Reshaping a helical minibinder against a phenylalanine–tRNA ligase subunit

The starting design was an 89-residue minibinder that laid two helices against the beta subunit of phenylalanine–tRNA ligase from a Verrucomicrobiota bacterium. Every structure and binding effect described here was predicted by computer, not measured.

Target: MAVLKQTSPTQVPAAPKESPATFREVGKFPAISRDIAMIVAEDLTHERIWDVIWHPTEPLLERVDFFDLFAGTEIREGKKSLAYRLTYRDRSRTLTSEEVNAAHAKIRERLRSDLCAELRE

Starting binder: QQEEEERYYRLAEFIERTYRMIARLVEKFERRIRRAIENGMSEKAAKKFVKAWENLGDFVRFYLKRAAEEFERREEELRREEEEEEEEQ

This is the structural model for those sequences.
């Protein structure tokens, strides 16, 4: 017998999958997502792109997801194609498409001007 | 104690969401490279896919670091807000 007595692990109460936090989530205001697909220099770091998206912060921007990297012969030498999904939300109200488009346009312009990104659409 | 439990729950949700985002990205990459192989991938295209895979790995490493930092920052803000509310009581 390697261990004669072993104390039970400290029980951390597990929140049920349908916890009271789920009730608050039902009361959340809807999010609106917009994608950015762009061609950038191959050596451009994700850190630099991330910083341009988040600074200066758009108050409505809640989350940024990197969801695609394109490779293959359709992309010019020295370039790469990246896709990000930007999710916008305000905890106090439902957003209009117009204000989301305005915030999104500011971020797209920053990417174009600061990083020389070739934006699709 | 109740607040600590809620913080652990939020951490679990953060980890699960992060894992799902990364898993979907890897699945998309795998499907794309498999199709390219089936369509007769050239040596030049293969080298580009290797570089793209390395870039994906760099992103995952960076994202995990930055996302964790932002999660901690947000948790500290929530803690301060709760302390301020208790002091106003």
């Amino acid at each position: 017998m390697a261990v004669l007595k072993q104390t039970s692990p400290t029980q951390v109460p597990a929140a049920p999958k349908e916890s009271p936090a789920t009730f608050r989530e039902v009361g959340k205001f809807p999010a609106i997502s917009r994608d950015i697909a762009m061609i950038v220099a191959e050596d451009l770091t994700h850190e630099r792109i991330w910083d341009v998206i988040w600074h200066p912060t758009e108050p409505l921007l809640e989350r940024v997801d990197f969801f695609d990297l394109f490779a293959g012969t359709e992309i010019r030498e020295g370039k790469k194609s990246l896709a990000y999904r930007l999710t916008y939300r305000d905890r106090s109200r439902t957003l209009t498409s117009e204000e989301v488009n305005a915030a999104h346009a500011k971020i797209r312009e920053r990417l174009r001007s600061d990083l020389c990104a070739e934006l699709r659409e | 104690q109740q607040e600590e439990e809620e913080r652990y729950y939020r951490l679990a949700e953060f980890i699960e969401r992060t894992y799902r985002m990364i898993a979907r990205l890897v699945e998309k990459f795998e499907r794309r490279i498999r199709r390219a192989i089936e369509n007769g991938m050239s040596e030049k295209a293969a080298k580009k896919f290797v570089k793209a895979w390395e870039n994906l790995g760099d992103f995952v490493r960076f994202y995990l670091k930055r996302a964790a930092e932002e999660f901690e920052r947000r948790e500290e803000e929530l803690r301060r807000e709760e302390e301020e509310e208790e002091e106003e009581q």

The binder's first helix lay along a target strand, with L25 against the target's F66, F67 and D68, and R32 forming a salt bridge to D68. On the second helix, F59 rested on the target's H46 and F66, while F62, Y63 and R66 gathered around the target's W50. Each round mutated the baseline, meaning the best binder so far.

Round 1 combined L25→F and E70→D, and the binder was expected to bind less tightly. L25 had fitted against the target strand, while the binder's E70 had no steady partner. The variant had no reliable pose, so crowding by the larger ring was only a possibility.

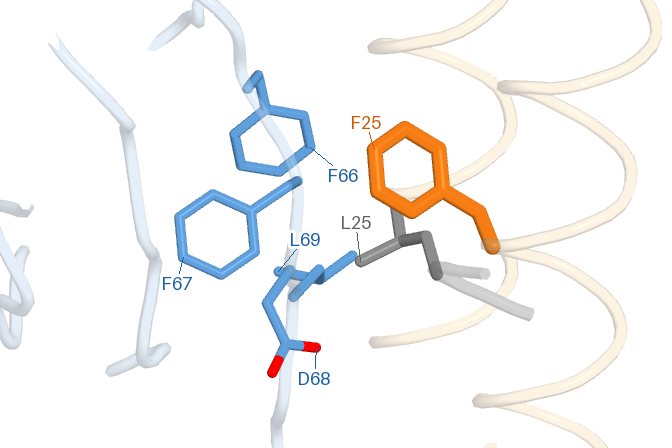
L25→F beside target F66, F67, D68 and L69, with the old side chain gray, the new one orange and target residues blue. The close-ups each come from a single predicted structure, whose polar contacts are dashed; the text counts only contacts that most of the models share.

In round 2, with E5→K and R66→K, predicted engagement with the target remained about steady. Position 5 gave up a faint touch on the target's P13–A15. Lysine at 66 lay against the target's W50 as arginine had, suggesting that either long, positive side chain could cover that ring.

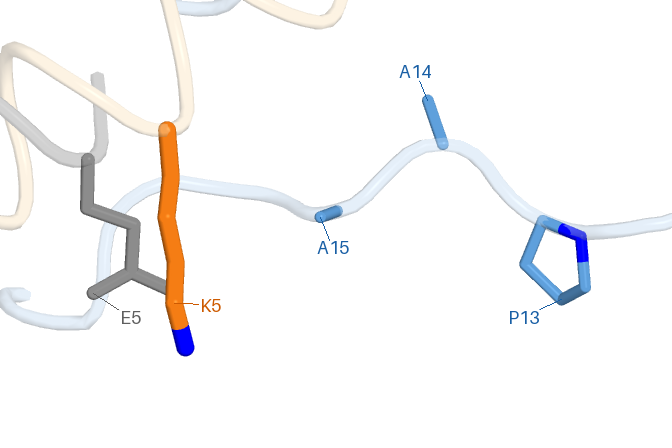
E5→K with target P13, A14 and A15.

Round 3 introduced Y9→P, L25→F and R66→D, and computed affinity was compromised. No dependable pose emerged. Proline could have disrupted the first helix, phenylalanine could have crowded the target strand, and aspartate offered little length to cover the target's W50.

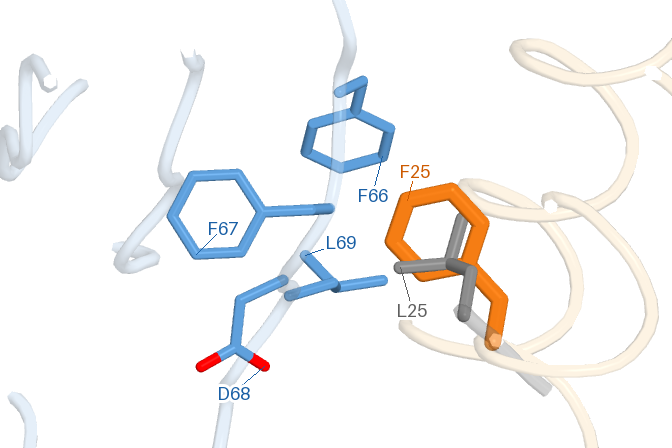
L25→F with target F66, F67, D68 and L69.

Round 4's pairing of L25→F and L56→E was predicted to be unfavorable for binding, again leaving the pose uncertain. L56 had grazed the target's F66 and L69, oily neighbors for a new charge. L25→F had now appeared in three weaker variants, though never alone.

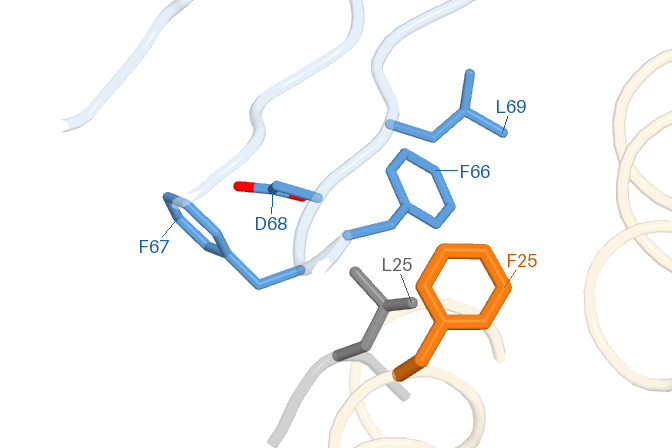
L25→F among target residues F66 to L69.

With F59→H in round 5, the modelled binder held the target about as firmly. Histidine kept phenylalanine's packing on the target's H46 and F66, reached Y84 and hydrogen-bonded to H46. The cost of burying a more polar ring may have offset those gains. The baseline was still the starting design.

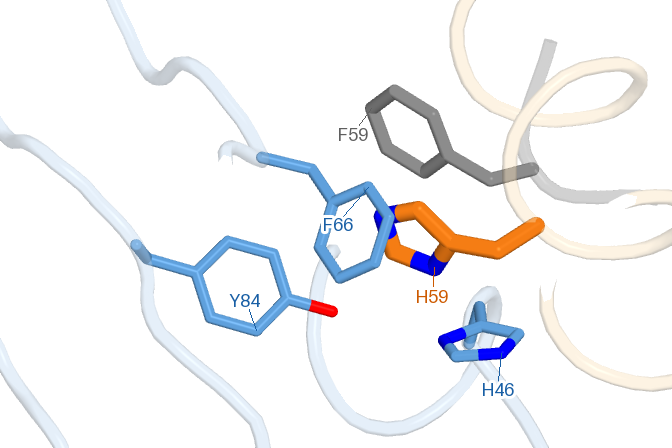
F59→H with target H46, F66 and Y84.

Round 6 tried F59→V, and the binder was expected to bind more tightly. Valine met the same target residues, H46 and F66, but the binder took a different pose. Perhaps a compact, nonpolar side chain let the helices settle in a way neither ring had allowed. This became the baseline.

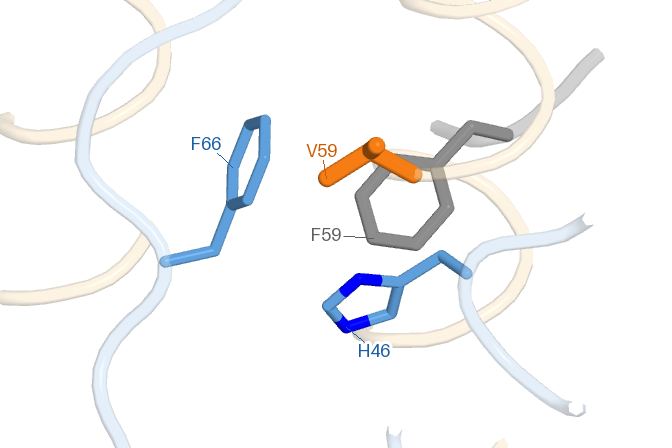
F59→V with target H46 and F66, the old binder overlaid on the new pose.

The round 7 variant carried E3→A, R10→I and K48→A, and its predicted engagement was little changed. Position 3 had no steady partner either way, and position 10 traded the target's F23 for S19. Alanine at 48 kept the target's G72 but lost T73, so lysine's reach seemed dispensable at this loop.

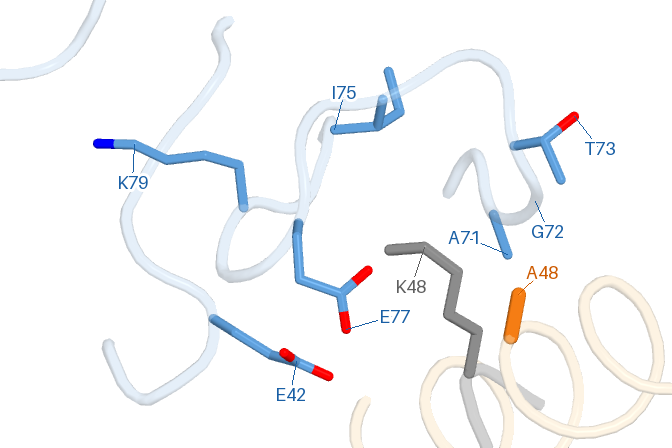
K48→A near target E42, A71, G72 and T73.

In round 8, E6→K, R10→K and E13→D left computed affinity roughly conserved. Position 6 lost a glancing contact with the target's R24, position 10 left F23, and position 13 remained unengaged. Those outlying contacts apparently contributed little.

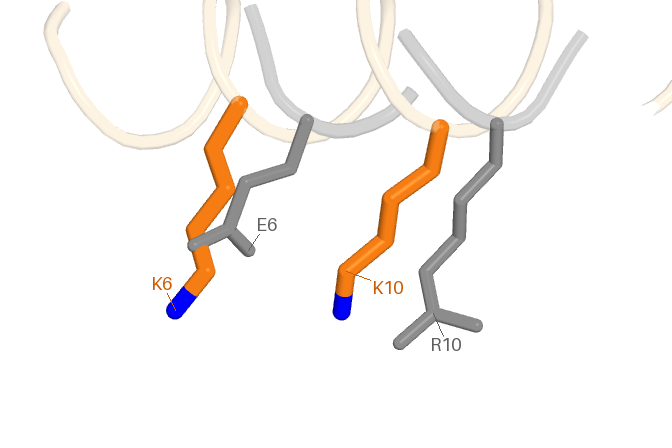
R10→K and E6→K, the old binder overlaid on the new pose, with no target residue close enough to draw.

Round 9 brought R66→V and R73→P, together predicted to be unfavorable. The pose changed, and valine lacked arginine's contact with the target's W50. Binder position 73 had no steady contact before or after, but proline cannot donate a backbone hydrogen bond and may have distorted the second helix.

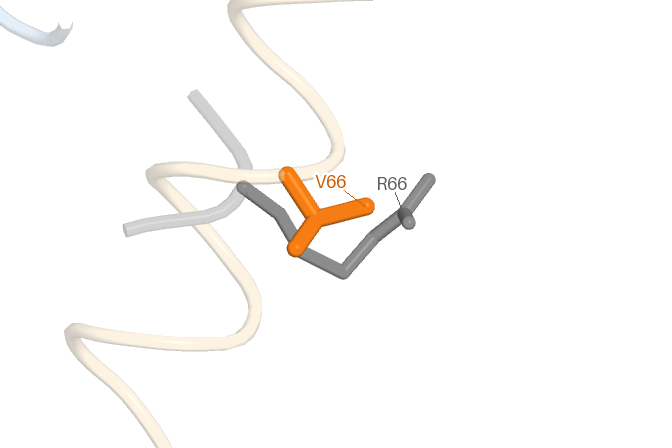
R66→V, the old binder overlaid on the new pose, with no target residue close enough to draw.

With K48→S, R66→Q and E70→R in round 10, the modelled binder held the target more firmly. As the pose shifted, serine stayed on the target's G72 but left T73, glutamine let go of W50, and binder position 70 still had no steady partner. These contacts did not explain the gain, though they suggested that position 66 need not touch W50. All three mutations joined the baseline.

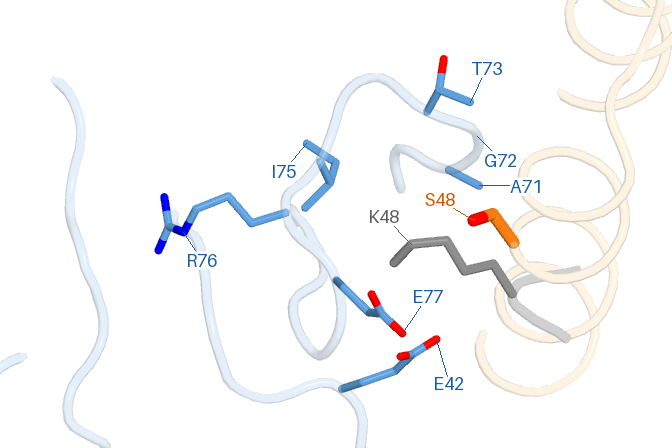
K48→S near target E42, A71, G72 and T73.

Round 11 made F62→E and K65→H, and the binder was expected to bind far less tightly. F62 had covered the target's H46, E47 and W50, while K65 formed a salt bridge with E47. No convincing pose remained. The pair replaced a ring with an acid beside the target's own acid and removed the compensating positive charge, a plausible double penalty.

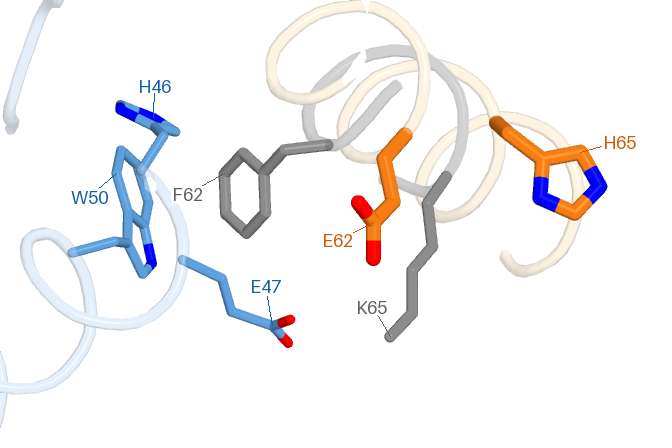
F62→E and K65→H with target H46, E47 and W50, the variant overlaid on the earlier pose.

With M21→N in round 12, predicted engagement faded. Methionine had rested on the target's F66, whereas the shorter, polar asparagine only brushed D65. The pose shifted, costing the binder's K28 its hydrogen bond to the target's F67 backbone and R32 its packing on F70. Methionine's flexible, oily chain probably helped seat the first helix.

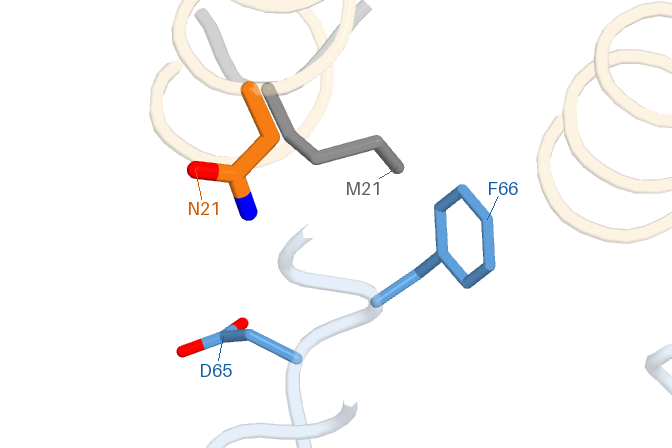
M21→N with target D65 and F66, the old binder overlaid on the new pose.

Round 13 introduced E13→R and D58→E, and computed affinity improved. Glutamate at 58 kept aspartate's contact with the target's T45 and its hydrogen bond to the H46 backbone, and also packed against H46. Its extra length may have helped, but so might the charge reversal at 13, despite no steady contact there. Both entered the baseline.

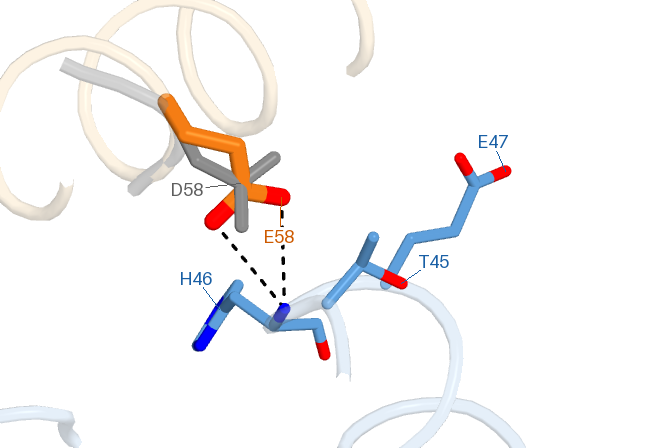
D58→E with target T45, H46 and E47.

R32→F, in round 14, was predicted to be strongly unfavorable. Arginine had paired with the target's D68, hydrogen-bonded to the L69 backbone and lain against F70. Phenylalanine could supply neither the charge nor the hydrogen bond, which likely explained why no trustworthy pose was found.

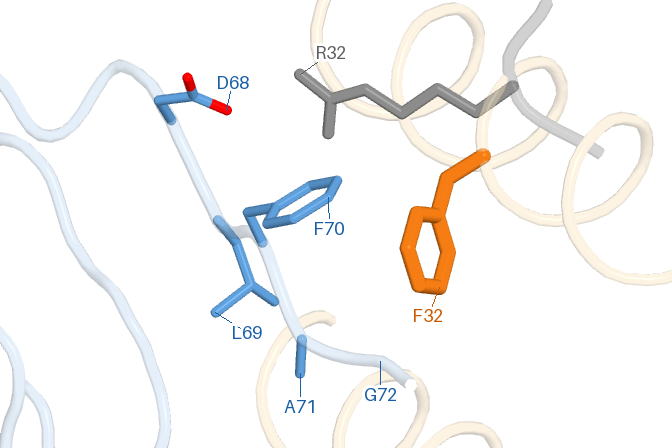
R32→F with target D68, L69, F70, A71 and G72.

With L25→I in round 15, the modelled binder held the target about as firmly. Isoleucine retained the target's F66 and F67 but lost D68, which the binder's K28 packed against in the shifted pose. An aliphatic side chain of the same size seemed acceptable, though the baseline kept leucine.

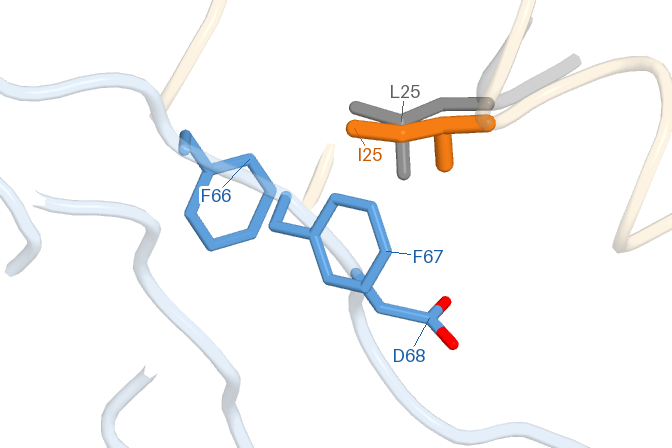
L25→I with target F66, F67 and D68, the old binder overlaid on the new pose.

Round 16 paired N55→I with F62→L, and the binder was expected to bind much less tightly. N55 had hydrogen-bonded to the target's E42 and K80 and packed on L69 and K80, while F62 covered H46, E47 and W50. With no reliable pose, losing those bonds could not be separated from losing the ring.

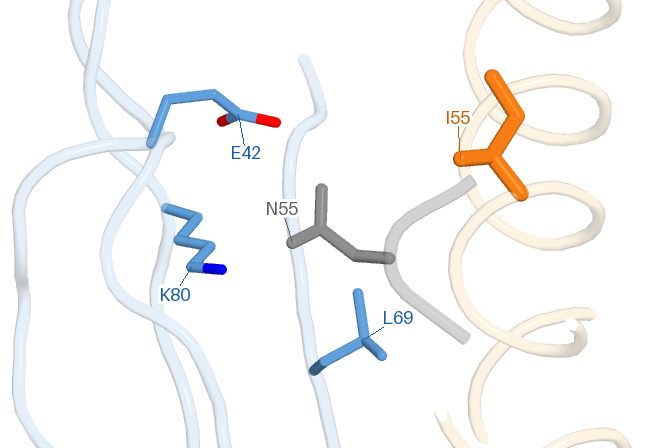
N55→I with target E42, L69 and K80, the variant overlaid on the earlier pose.

In round 17, with R17→L and V59→Y, predicted engagement weakened. Position 17 left the target's R63, ending both a contact and a close approach of like charges. Tyrosine kept the target's H46 and F66 and hydrogen-bonded to the F66 backbone, but the binder's M21 lost F66 and its F29 lost L69. The bulky ring may have nudged the first helix away.

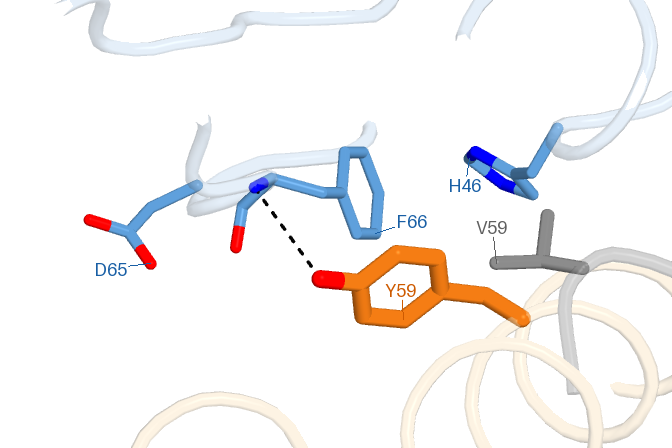
V59→Y with target H46, D65 and F66.

Round 18 introduced E6→R and N55→I, and computed affinity was improved. Previously unengaged, position 6 now lay against the target's F23. Isoleucine gave up asparagine's hydrogen bonds but kept its packing on the target's L69 and K80, and the binder's K51 gained A71. Either mutation could have driven the gain, but isoleucine's tolerance here pointed to F62→L as the likelier problem in round 16. Both were carried forward.

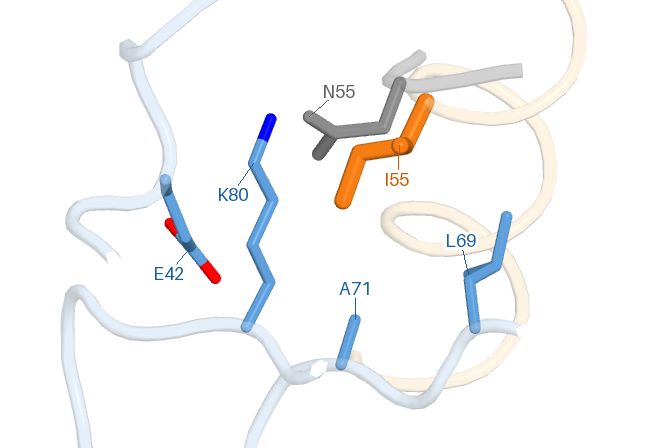
N55→I with target E42, L69, A71 and K80.

Round 19 combined R17→L, V59→Y and R73→Y, which were predicted to be strongly unfavorable. In a different pose, position 17 again left the target's R63, Y59 packed on H46 and F66 without the backbone bond, and Y73 found the target's P13. Bulk at 59 was again a suspect, though not an isolated one.

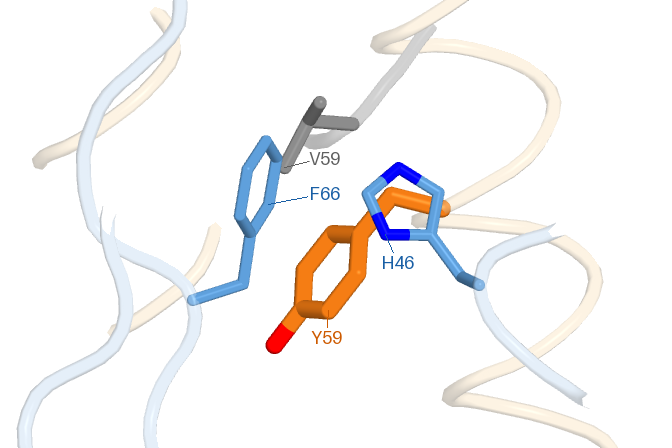
V59→Y with target H46 and F66.

The round 18 design was the best overall, with a confidently modelled interface and far better predicted binding than the start. It carried E6→R, E13→R, K48→S, N55→I, D58→E, F59→V, R66→Q and E70→R.

Final binder: QQEEERRYYRLARFIERTYRMIARLVEKFERRIRRAIENGMSEKAAKSFVKAWEILGEVVRFYLKQAAERFERREEELRREEEEEEEEQ

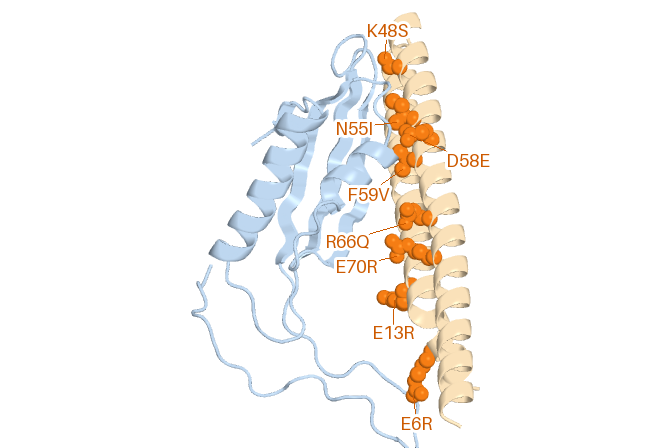
The final complex, with the target pale blue, the binder pale orange and side chains that differ from the start as orange spheres.

Along the target strand from F66 to F70, the predictions favored nonpolar packing secured by polar contacts: methionine at binder position 21, leucine or isoleucine at 25, and arginine at 32 to meet D68 and the L69 backbone. Against the target's H46 and F66, they preferred a compact valine at 59. Around the target's E47 and W50, they favored keeping the binder's F62 and K65, with Y63 alongside. Glutamate at 58, isoleucine at 55 and serine at 48, which finally hydrogen-bonded to the target's T73, also suited this surface, though each arrived with other mutations.

The clearest things to avoid, by these predictions, were swapping the arginine at 32 for an aromatic ring and putting a short, polar residue at 21. Replacing F62, adding phenylalanine at 25 or tyrosine at 59, and placing proline in a helix also accompanied weaker predicted binding, although none was tested alone.